Interviewer: The target is a LacI/GalR-like transcriptional regulator sensor domain-containing protein from Pseudomonadota.

Target sequence: MPLAFTTSLHLAILGELLAQDPAIRAITCSADQLAQGVVVEALARGLRVPDDIAVCGFGNAEFSAHTVPSLTTVNVDGAAIGRLAGEMILARCRGETVPERIVDVGFEVVQRKSA

Starting minibinder: SDDEVDELFDELEDFVEEVFGEDPGNQLKQYYLLAFKELKELFKNDPKKIKALKAFLAEAKGKGEKVDLDDEEEAIEFLKEVLEEVVDIIRN

This is the structural model for those sequences.
Amino acid sequence: MPLAFTTSLHLAILGELLAQDPAIRAITCSADQLAQGVVVEALARGLRVPDDIAVCGFGNAEFSAHTVPSLTTVNVDGAAIGRLAGEMILARCRGETVPERIVDVGFEVVQRKSA
Amino acid sequence: SDDEVDELFDELEDFVEEVFGEDPGNQLKQYYLLAFKELKELFKNDPKKIKALKAFLAEAKGKGEKVDLDDEEEAIEFLKEVLEEVVDIIRN
């Protein structure tokens, strides 16, 4: 699993992964920002995304629709999460029981061009 | 030459700045700046790719002057087309 905090770190990370296992053909990232760095590093190495290496992000950040290639990712409804968190805070302020301790907000794969 | 590649990519980076303005937290802006910065290294010391890039950018400048920078969607779509061609040149 690739880990990077900046896009500069991603250039080193993809290279290290491929050196350890040149058969890697797919990478999933825990955030779209990490995935974009992996895609840029792949392009800088002359690799085709997805044909040589598929890349999937997470979060469906707004920028992910507009990259080259556009980023396949997973959508989590951040507005729904924010509304639920806000409702839980207000309920606690009013002395009410939080309506649900675990809420399934759902995930959706957003198929684009990177995977 | 390396100086020539730097000048061509400076123009591309300047256009990114025009599209997004002074917005250092804009994630899409940072994506395009990073992509151009990293990809320009693949053009250095490759006269065939440099020639192809120059020809493309000369044509793209005419089209870019017609892009409405206040229409963010149109400007971003043009940037996408430019980056796609930069990538295609690298591969050929």

Designer: Every structure and outcome here comes from computational prediction, not laboratory measurement.

Interviewer: In the binder, phenylalanine in place of Tyr31, proline in place of Glu38 and asparagine in place of Arg91: keep or toss?

Designer: Toss; predicted binding worsens. Neither design has a reliable placement on the target, so contacts offer no explanation. Proline could disrupt helix 2, but its effect isn't isolated.

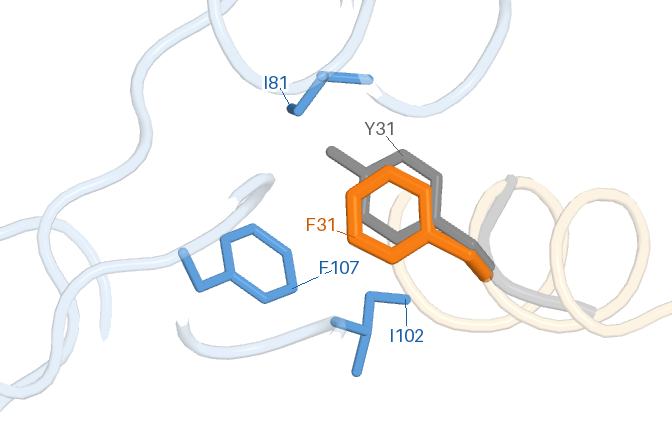
Phenylalanine replacing Tyr31 near target Ile81, Ile102 and Phe107, with the old binder overlaid on the new pose (old side chain gray, new orange, target blue). Throughout, dashed lines are the polar contacts of just the one model drawn; the description keeps to bonds found in a majority of the models.

Interviewer: Would you expect leucine in place of Glu38, alone, to destabilise the complex?

Designer: Yes, it is likely destabilised. Trading a charge for a hydrophobic side chain on helix 2 leaves the binder's placement unresolved.

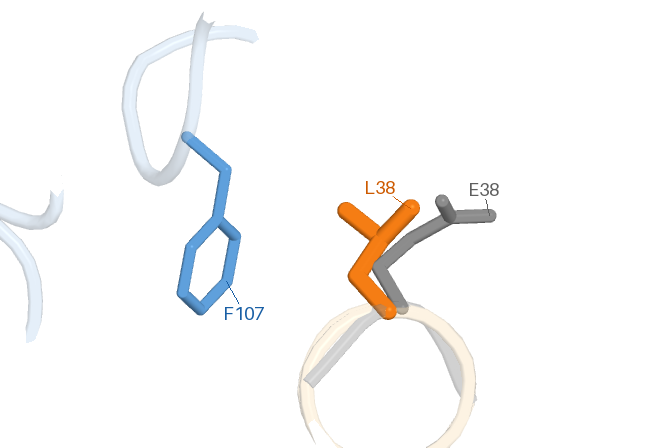
Leucine replacing Glu38 near target Phe107, with the old binder overlaid on the new pose.

Interviewer: Would that leucine, plus isoleucine in place of Leu34 and alanine in place of Val87, strengthen the grip?

Designer: No, the predicted grip weakens. These substitutions in helices 2 and 4 yield no dependable contacts to interpret, so the starting design remains the parent.

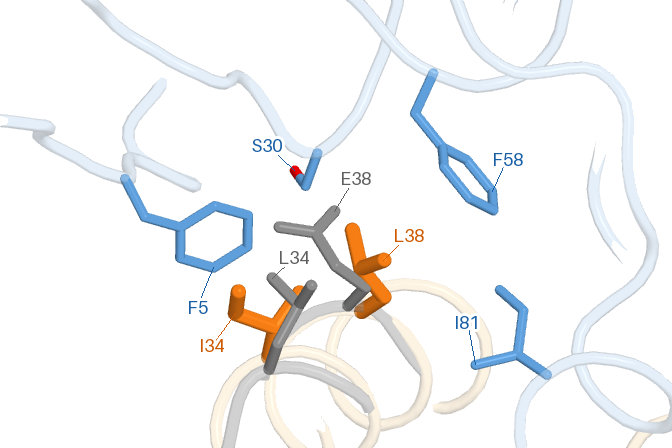
Leucine replacing Glu38 and isoleucine replacing Leu34 near target Phe5, Ser30, Phe58 and Ile81, with the old binder overlaid on the new pose.

Interviewer: Arginine in place of Leu42: keep or toss?

Designer: Keep; predicted binding improves, and this becomes the parent. The binder now settles into a credible position. Arg42, on helix 2, rests against target Ala44 and hydrogen-bonds to its backbone, which leucine's side chain cannot do. That may help anchor the helix, despite the like charge of target Arg45 nearby.

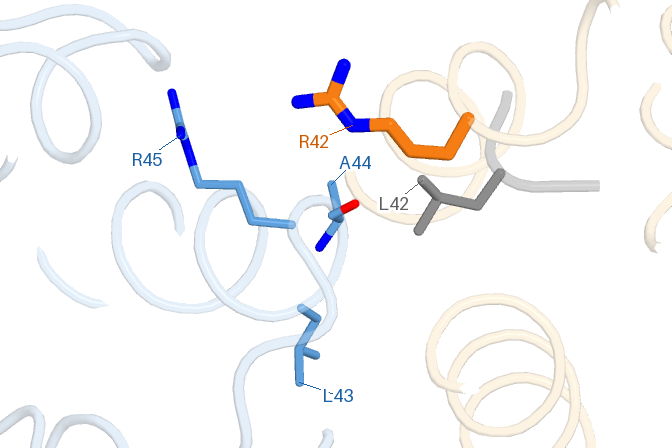
Arginine replacing Leu42 beside target Leu43, Ala44 and Arg45.

Interviewer: Would phenylalanine in place of Tyr31 destabilise this new complex?

Designer: Yes, it likely would. Tyr31, on helix 2, lies against target Gln36, Val40 and Thr67 and hydrogen-bonds to the backbone of Val68 in a target loop. Phenylalanine keeps the ring but lacks the hydroxyl, and the placement becomes uncertain. In this parent, that bond seems to help position the binder.

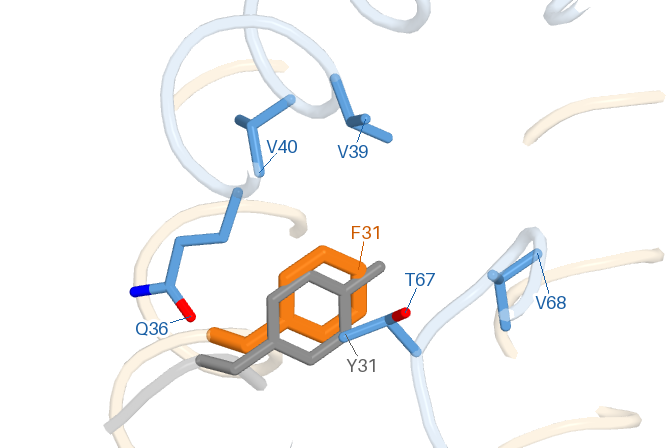
Phenylalanine replacing Tyr31 among target Gln36, Val39, Val40, Thr67 and Val68.

Interviewer: Would arginine in place of Lys80 tighten the hold?

Designer: No, it is predicted to loosen it. Lys80, on helix 4, leans on target Val68, probably through its hydrocarbon stem. Arginine preserves the charge yet leaves no dependable pose, so its broader tip may fit poorly.

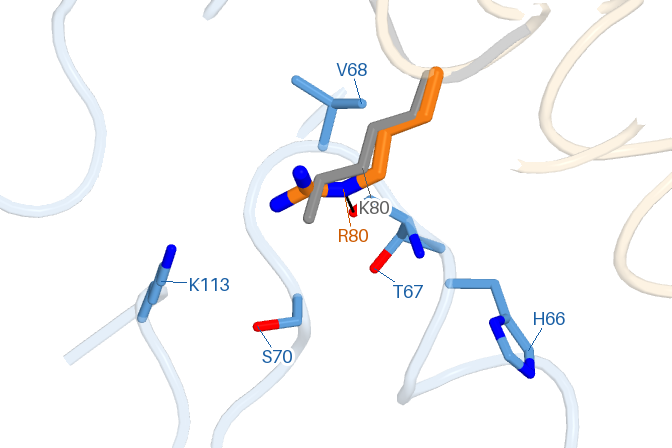
Arginine replacing Lys80 near target His66, Thr67 and Val68.

Interviewer: Aspartate in place of Lys80: keep or toss?

Designer: Toss; predicted binding worsens sharply, and the pose is again unreliable. Aspartate is short and would bring a negative charge near the target's hydrophobic Val68. Together, these two rounds suggest that lysine's slender shape matters as well as its charge.

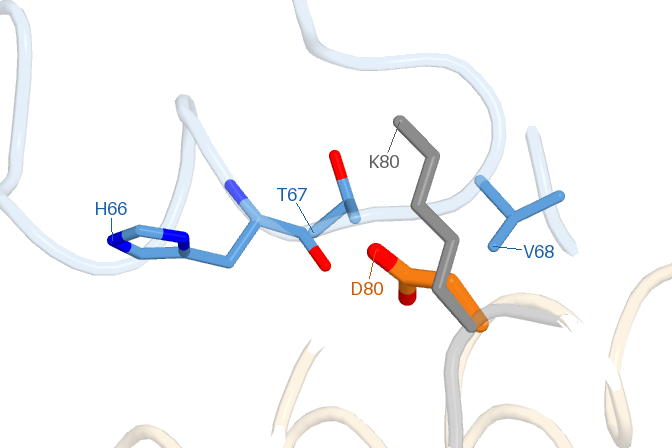
Aspartate replacing Lys80, overlaid on the parent's pose near target His66, Thr67 and Val68.

Interviewer: Would proline in place of Leu28, phenylalanine in place of Tyr31 and lysine in place of Leu83 destabilise the complex?

Designer: Yes, likely severely. In the parent, Leu28 on helix 2 meets target Phe63 and His66, while Leu83 on helix 4 covers target Val68. The variant has no settled position. Proline may distort the helix, lysine adds charge at a hydrophobic contact, and Tyr31's hydroxyl is gone, but their shares can't be separated.

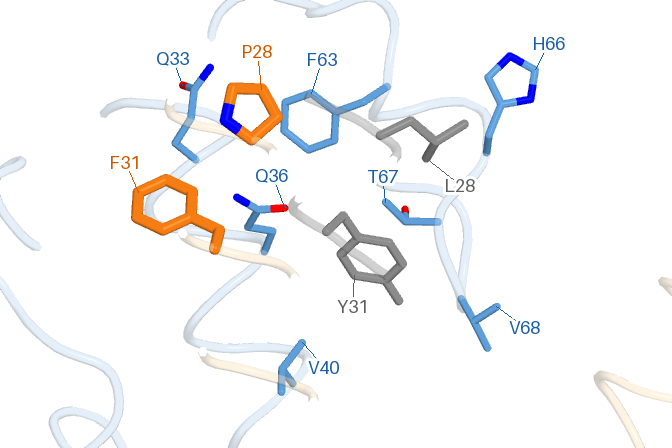
Proline replacing Leu28 and phenylalanine replacing Tyr31, overlaid on the parent's pose near target Gln36, Phe63, His66 and Val68.

Interviewer: Would lysine in place of Leu39 strengthen the grip?

Designer: No, the modelled grip is much weaker. Leu39, on helix 2, nestles against target Leu43 and Ala44, whereas lysine leaves the docking in doubt. A charge is probably costly in such nonpolar surroundings.

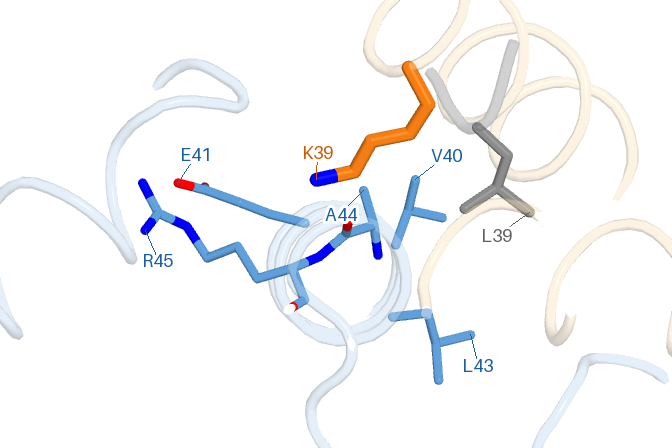
Lysine replacing Leu39, overlaid on the parent's pose near target Leu43, Ala44 and Arg45.

Interviewer: Aspartate in place of Tyr32: keep or toss?

Designer: Toss; predicted binding falls steeply. Tyr32 reaches from helix 2 to hydrogen-bond with the backbone of target His66. Aspartate gives no trustworthy pose, plausibly because it is too short and cannot donate that bond.

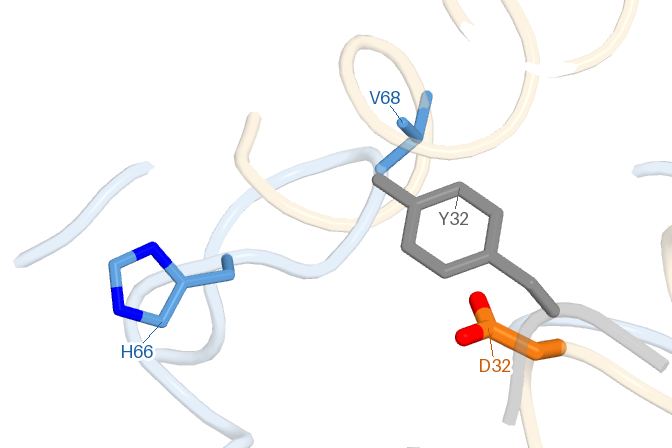
Aspartate replacing Tyr32, overlaid on the parent's pose near target His66 and Val68.

Interviewer: Would you expect alanine in place of Glu18 to destabilise the complex?

Designer: No, it is likely stabilised, and this becomes the parent. Neither side chain, on helix 1, consistently touches the target, and binder Arg91 even loses a hydrogen bond to the backbone of target Leu47. Contacts don't explain the gain, though alanine's preference for helices might help.

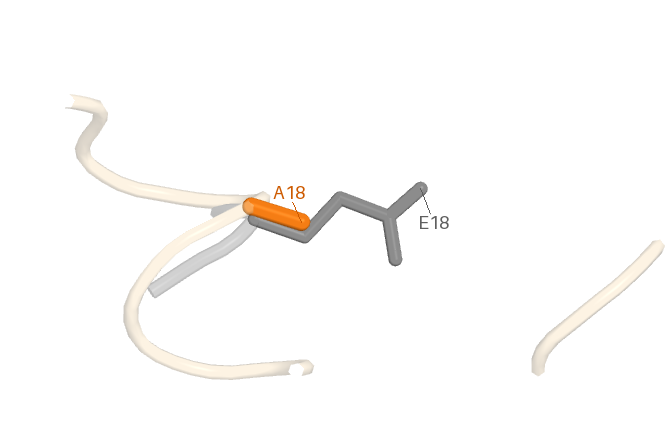
Alanine replacing Glu18, with no target residue close enough to draw.

Interviewer: Would isoleucine in place of Leu28, glutamate in place of Leu34 and leucine in place of Arg42 strengthen the grip?

Designer: No, the predicted grip weakens. Ile28 retains target Phe63 and His66 and adds Glu62. Position 34 exchanges contact with target Thr7 for a hydrogen bond to target His10. Leu42 still touches target Ala44 but loses the backbone bond. Undoing the earlier arginine gain is a plausible cause, though all three changes arrive together.

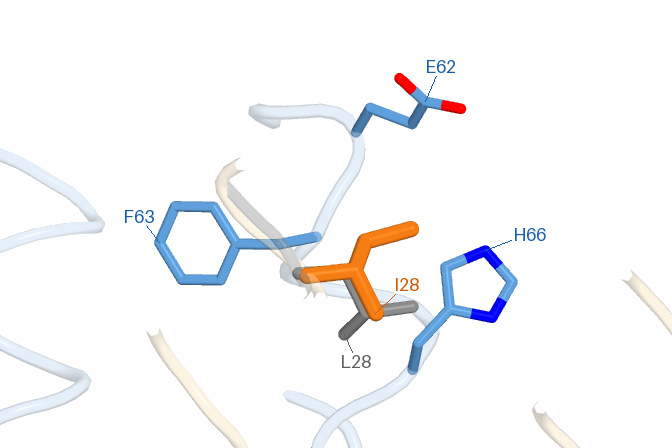
Isoleucine replacing Leu28 beside target Glu62, Phe63 and His66.

Interviewer: Phenylalanine in place of Tyr31, now in the parent with Ala18: keep or toss?

Designer: Toss; computed binding is far worse. Here Tyr31 touches target Gln36 and Thr67 and still bonds to the target's Val68 backbone. Removing only its hydroxyl again unsettles the placement.

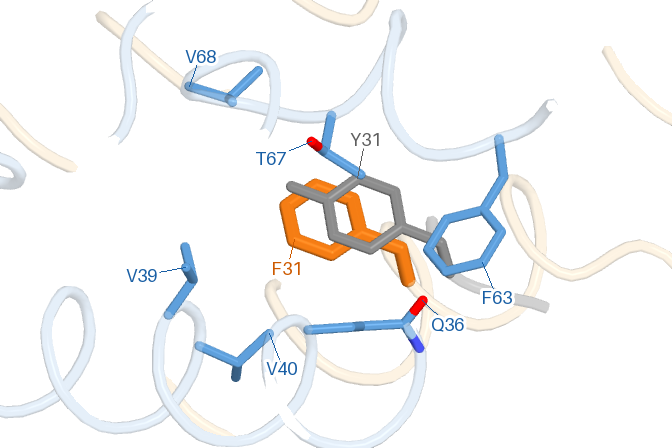
Phenylalanine replacing Tyr31 near target Gln36, Val40, Phe63, Thr67 and Val68.

Interviewer: Would leucine in place of Tyr31, glycine in place of Lys61 and asparagine in place of Arg91 destabilise the complex?

Designer: Yes, likely by a lot, and no convincing pose remains. Leucine lacks both ring and hydroxyl. Lys61 has no regular target contact, but glycine could loosen helix 3. Asparagine may be too short to reach target Arg48 from helix 4, as Arg91 does. Any of these could contribute.

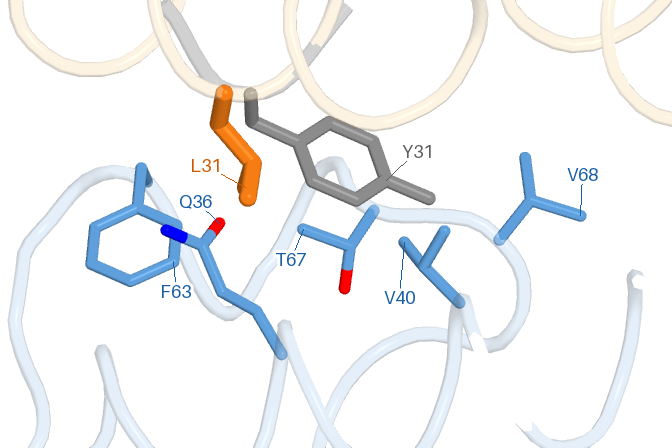
Leucine replacing Tyr31, overlaid on the parent's pose near target Gln36, Val40, Thr67 and Val68.

Interviewer: Would valine in place of Leu57 improve the hold?

Designer: No, the predicted hold weakens. Neither residue steadily engages the target, and the only added contact, binder Arg42 against target Arg45, doesn't clearly explain the loss. Valine, smaller and less suited to helices, may support helix 3 less well.

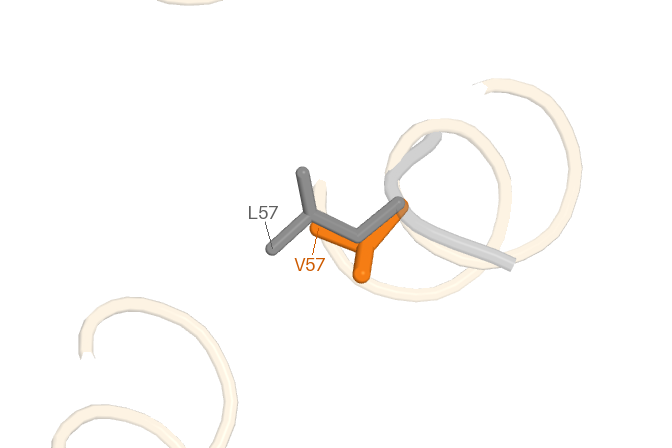
Valine replacing Leu57, with no target residue within drawing range.

Interviewer: Serine in place of Gln27, methionine in place of Tyr31 and methionine in place of Val87: keep or toss?

Designer: Toss; predicted binding drops heavily and the placement becomes doubtful. In the parent, Gln27 on helix 2 touches target Phe63, and Val87 on helix 4 touches target Leu43. Serine shortens the reach, Met87 may crowd its site, and Met31 cannot replicate tyrosine's backbone bond. None can be singled out.

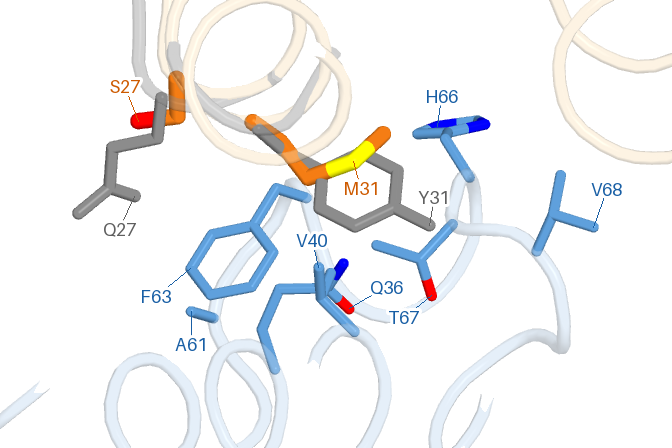
Methionine replacing Tyr31 and serine replacing Gln27 near target Gln36, Val40, Phe63 and Val68.

Interviewer: Would phenylalanine in place of Tyr31, asparagine in place of Leu34 and alanine in place of Glu38 destabilise the complex?

Designer: No, it is likely stabilised, and all three enter the parent. Phe31 gives up the hydrogen bond but sits among target Gln36, Val39, Val40, Thr67 and Val68. Position 34 moves from target Thr7 to Val40, and position 38 from target Thr7, Leu11 and Val40 to Ala44. Binder Leu28 gains target Thr67, and binder Tyr32 gains target Val68. Meanwhile, binder Leu39 leaves target Leu43 and Ala44, and binder Arg42 loses its bond to the latter.

Phenylalanine alone is predicted to hurt this same parent, so one or both companion substitutions matter. Their smaller side chains may let helix 2 reseat, with the ring's hydrophobic contacts making up for the missing hydroxyl.

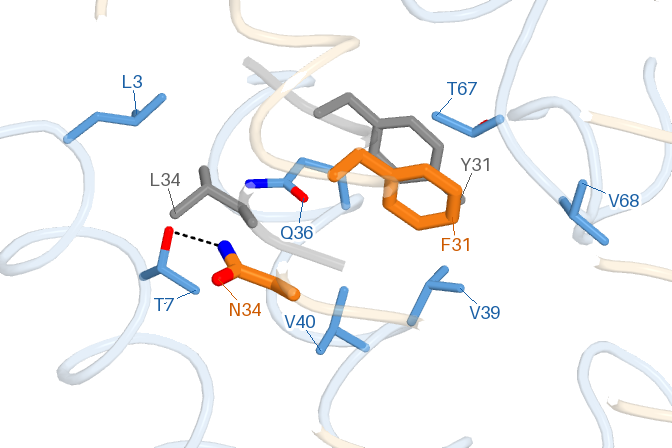
Phenylalanine replacing Tyr31 and asparagine replacing Leu34 near target Thr7, Gln36, Val39, Val40, Thr67 and Val68.

Interviewer: Would tryptophan in place of Tyr32 strengthen the grip?

Designer: No, the predicted grip is far weaker, with no secure pose. Tyr32 bonds to the target's His66 backbone while resting on its Val68. Tryptophan is bulkier and holds its hydrogen-bond donor elsewhere. Given aspartate's result too, this site seems to need tyrosine's particular geometry.

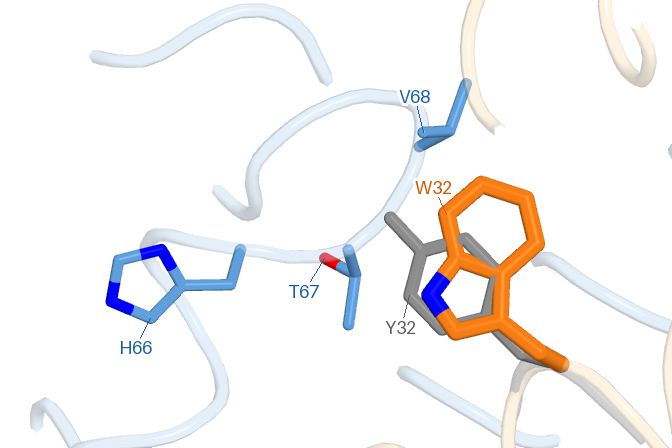
Tryptophan replacing Tyr32 beside target His66, Thr67 and Val68.

Interviewer: Methionine in place of Phe15, isoleucine in place of Val87 and glutamate in place of Asp88: keep or toss?

Designer: Keep; predicted binding improves. Val87 only grazes target Leu43, whereas the longer Ile87 makes firm contact. Positions 15, on helix 1, and 88, on helix 4, have no lasting target contact before or after. Better hydrophobic filling is the visible explanation, but isoleucine's contribution isn't isolated.

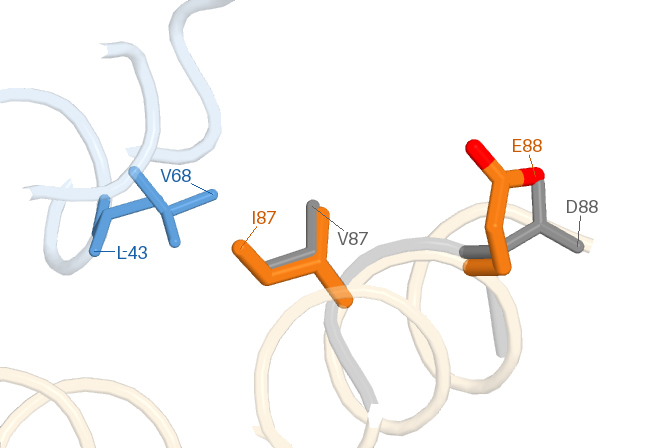
Isoleucine replacing Val87 and glutamate replacing Asp88 near target Leu43 and Val68.

Interviewer: Which design comes out best overall?

Designer: That last one, which has a confidently modelled interface and far better predicted binding than the start. It carries Met15, Ala18, Phe31, Asn34, Ala38, Arg42, Ile87 and Glu88.

Final sequence: SDDEVDELFDELEDMVEAVFGEDPGNQLKQFYLNAFKALKERFKNDPKKIKALKAFLAEAKGKGEKVDLDDEEEAIEFLKEVLEEVIEIIRN

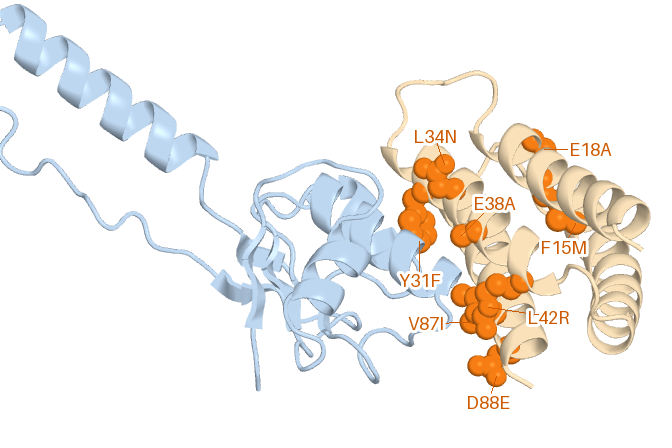
The whole final complex, with the target pale blue, the binder pale orange and side chains that differ from the start as orange spheres.

Interviewer: What does this target want from a binder?

Designer: The predictions favor helices 2 and 4 covering a largely hydrophobic patch, with backbone hydrogen bonds at its edges. On helix 2, Gln27 and Leu28 meet target Phe63, and an aromatic ring at 31 lies by target Val40, Thr67 and Val68. Tyrosine is preferred there with Leu34 and Glu38, while phenylalanine works alongside the smaller Asn34 and Ala38. Position 32 favors tyrosine, bonding to the target's His66 backbone. Position 42 favors arginine, which ends up resting on target Ala44 and bonding to the target's Leu43 backbone.

On helix 4, Ile76 touches target His66, and Lys80, Leu83 and Glu84 gather around target Val68. Ile87 supplies a branched hydrophobic contact with target Leu43, and Arg91 reaches target Arg48.

The predictions disfavor lysine at 39, aspartate or tryptophan at 32, arginine or aspartate at 80, valine at 57, and removing Tyr31's hydroxyl on its own. Combinations that put proline or glycine into a helix also fare poorly, although those residues are never tested alone.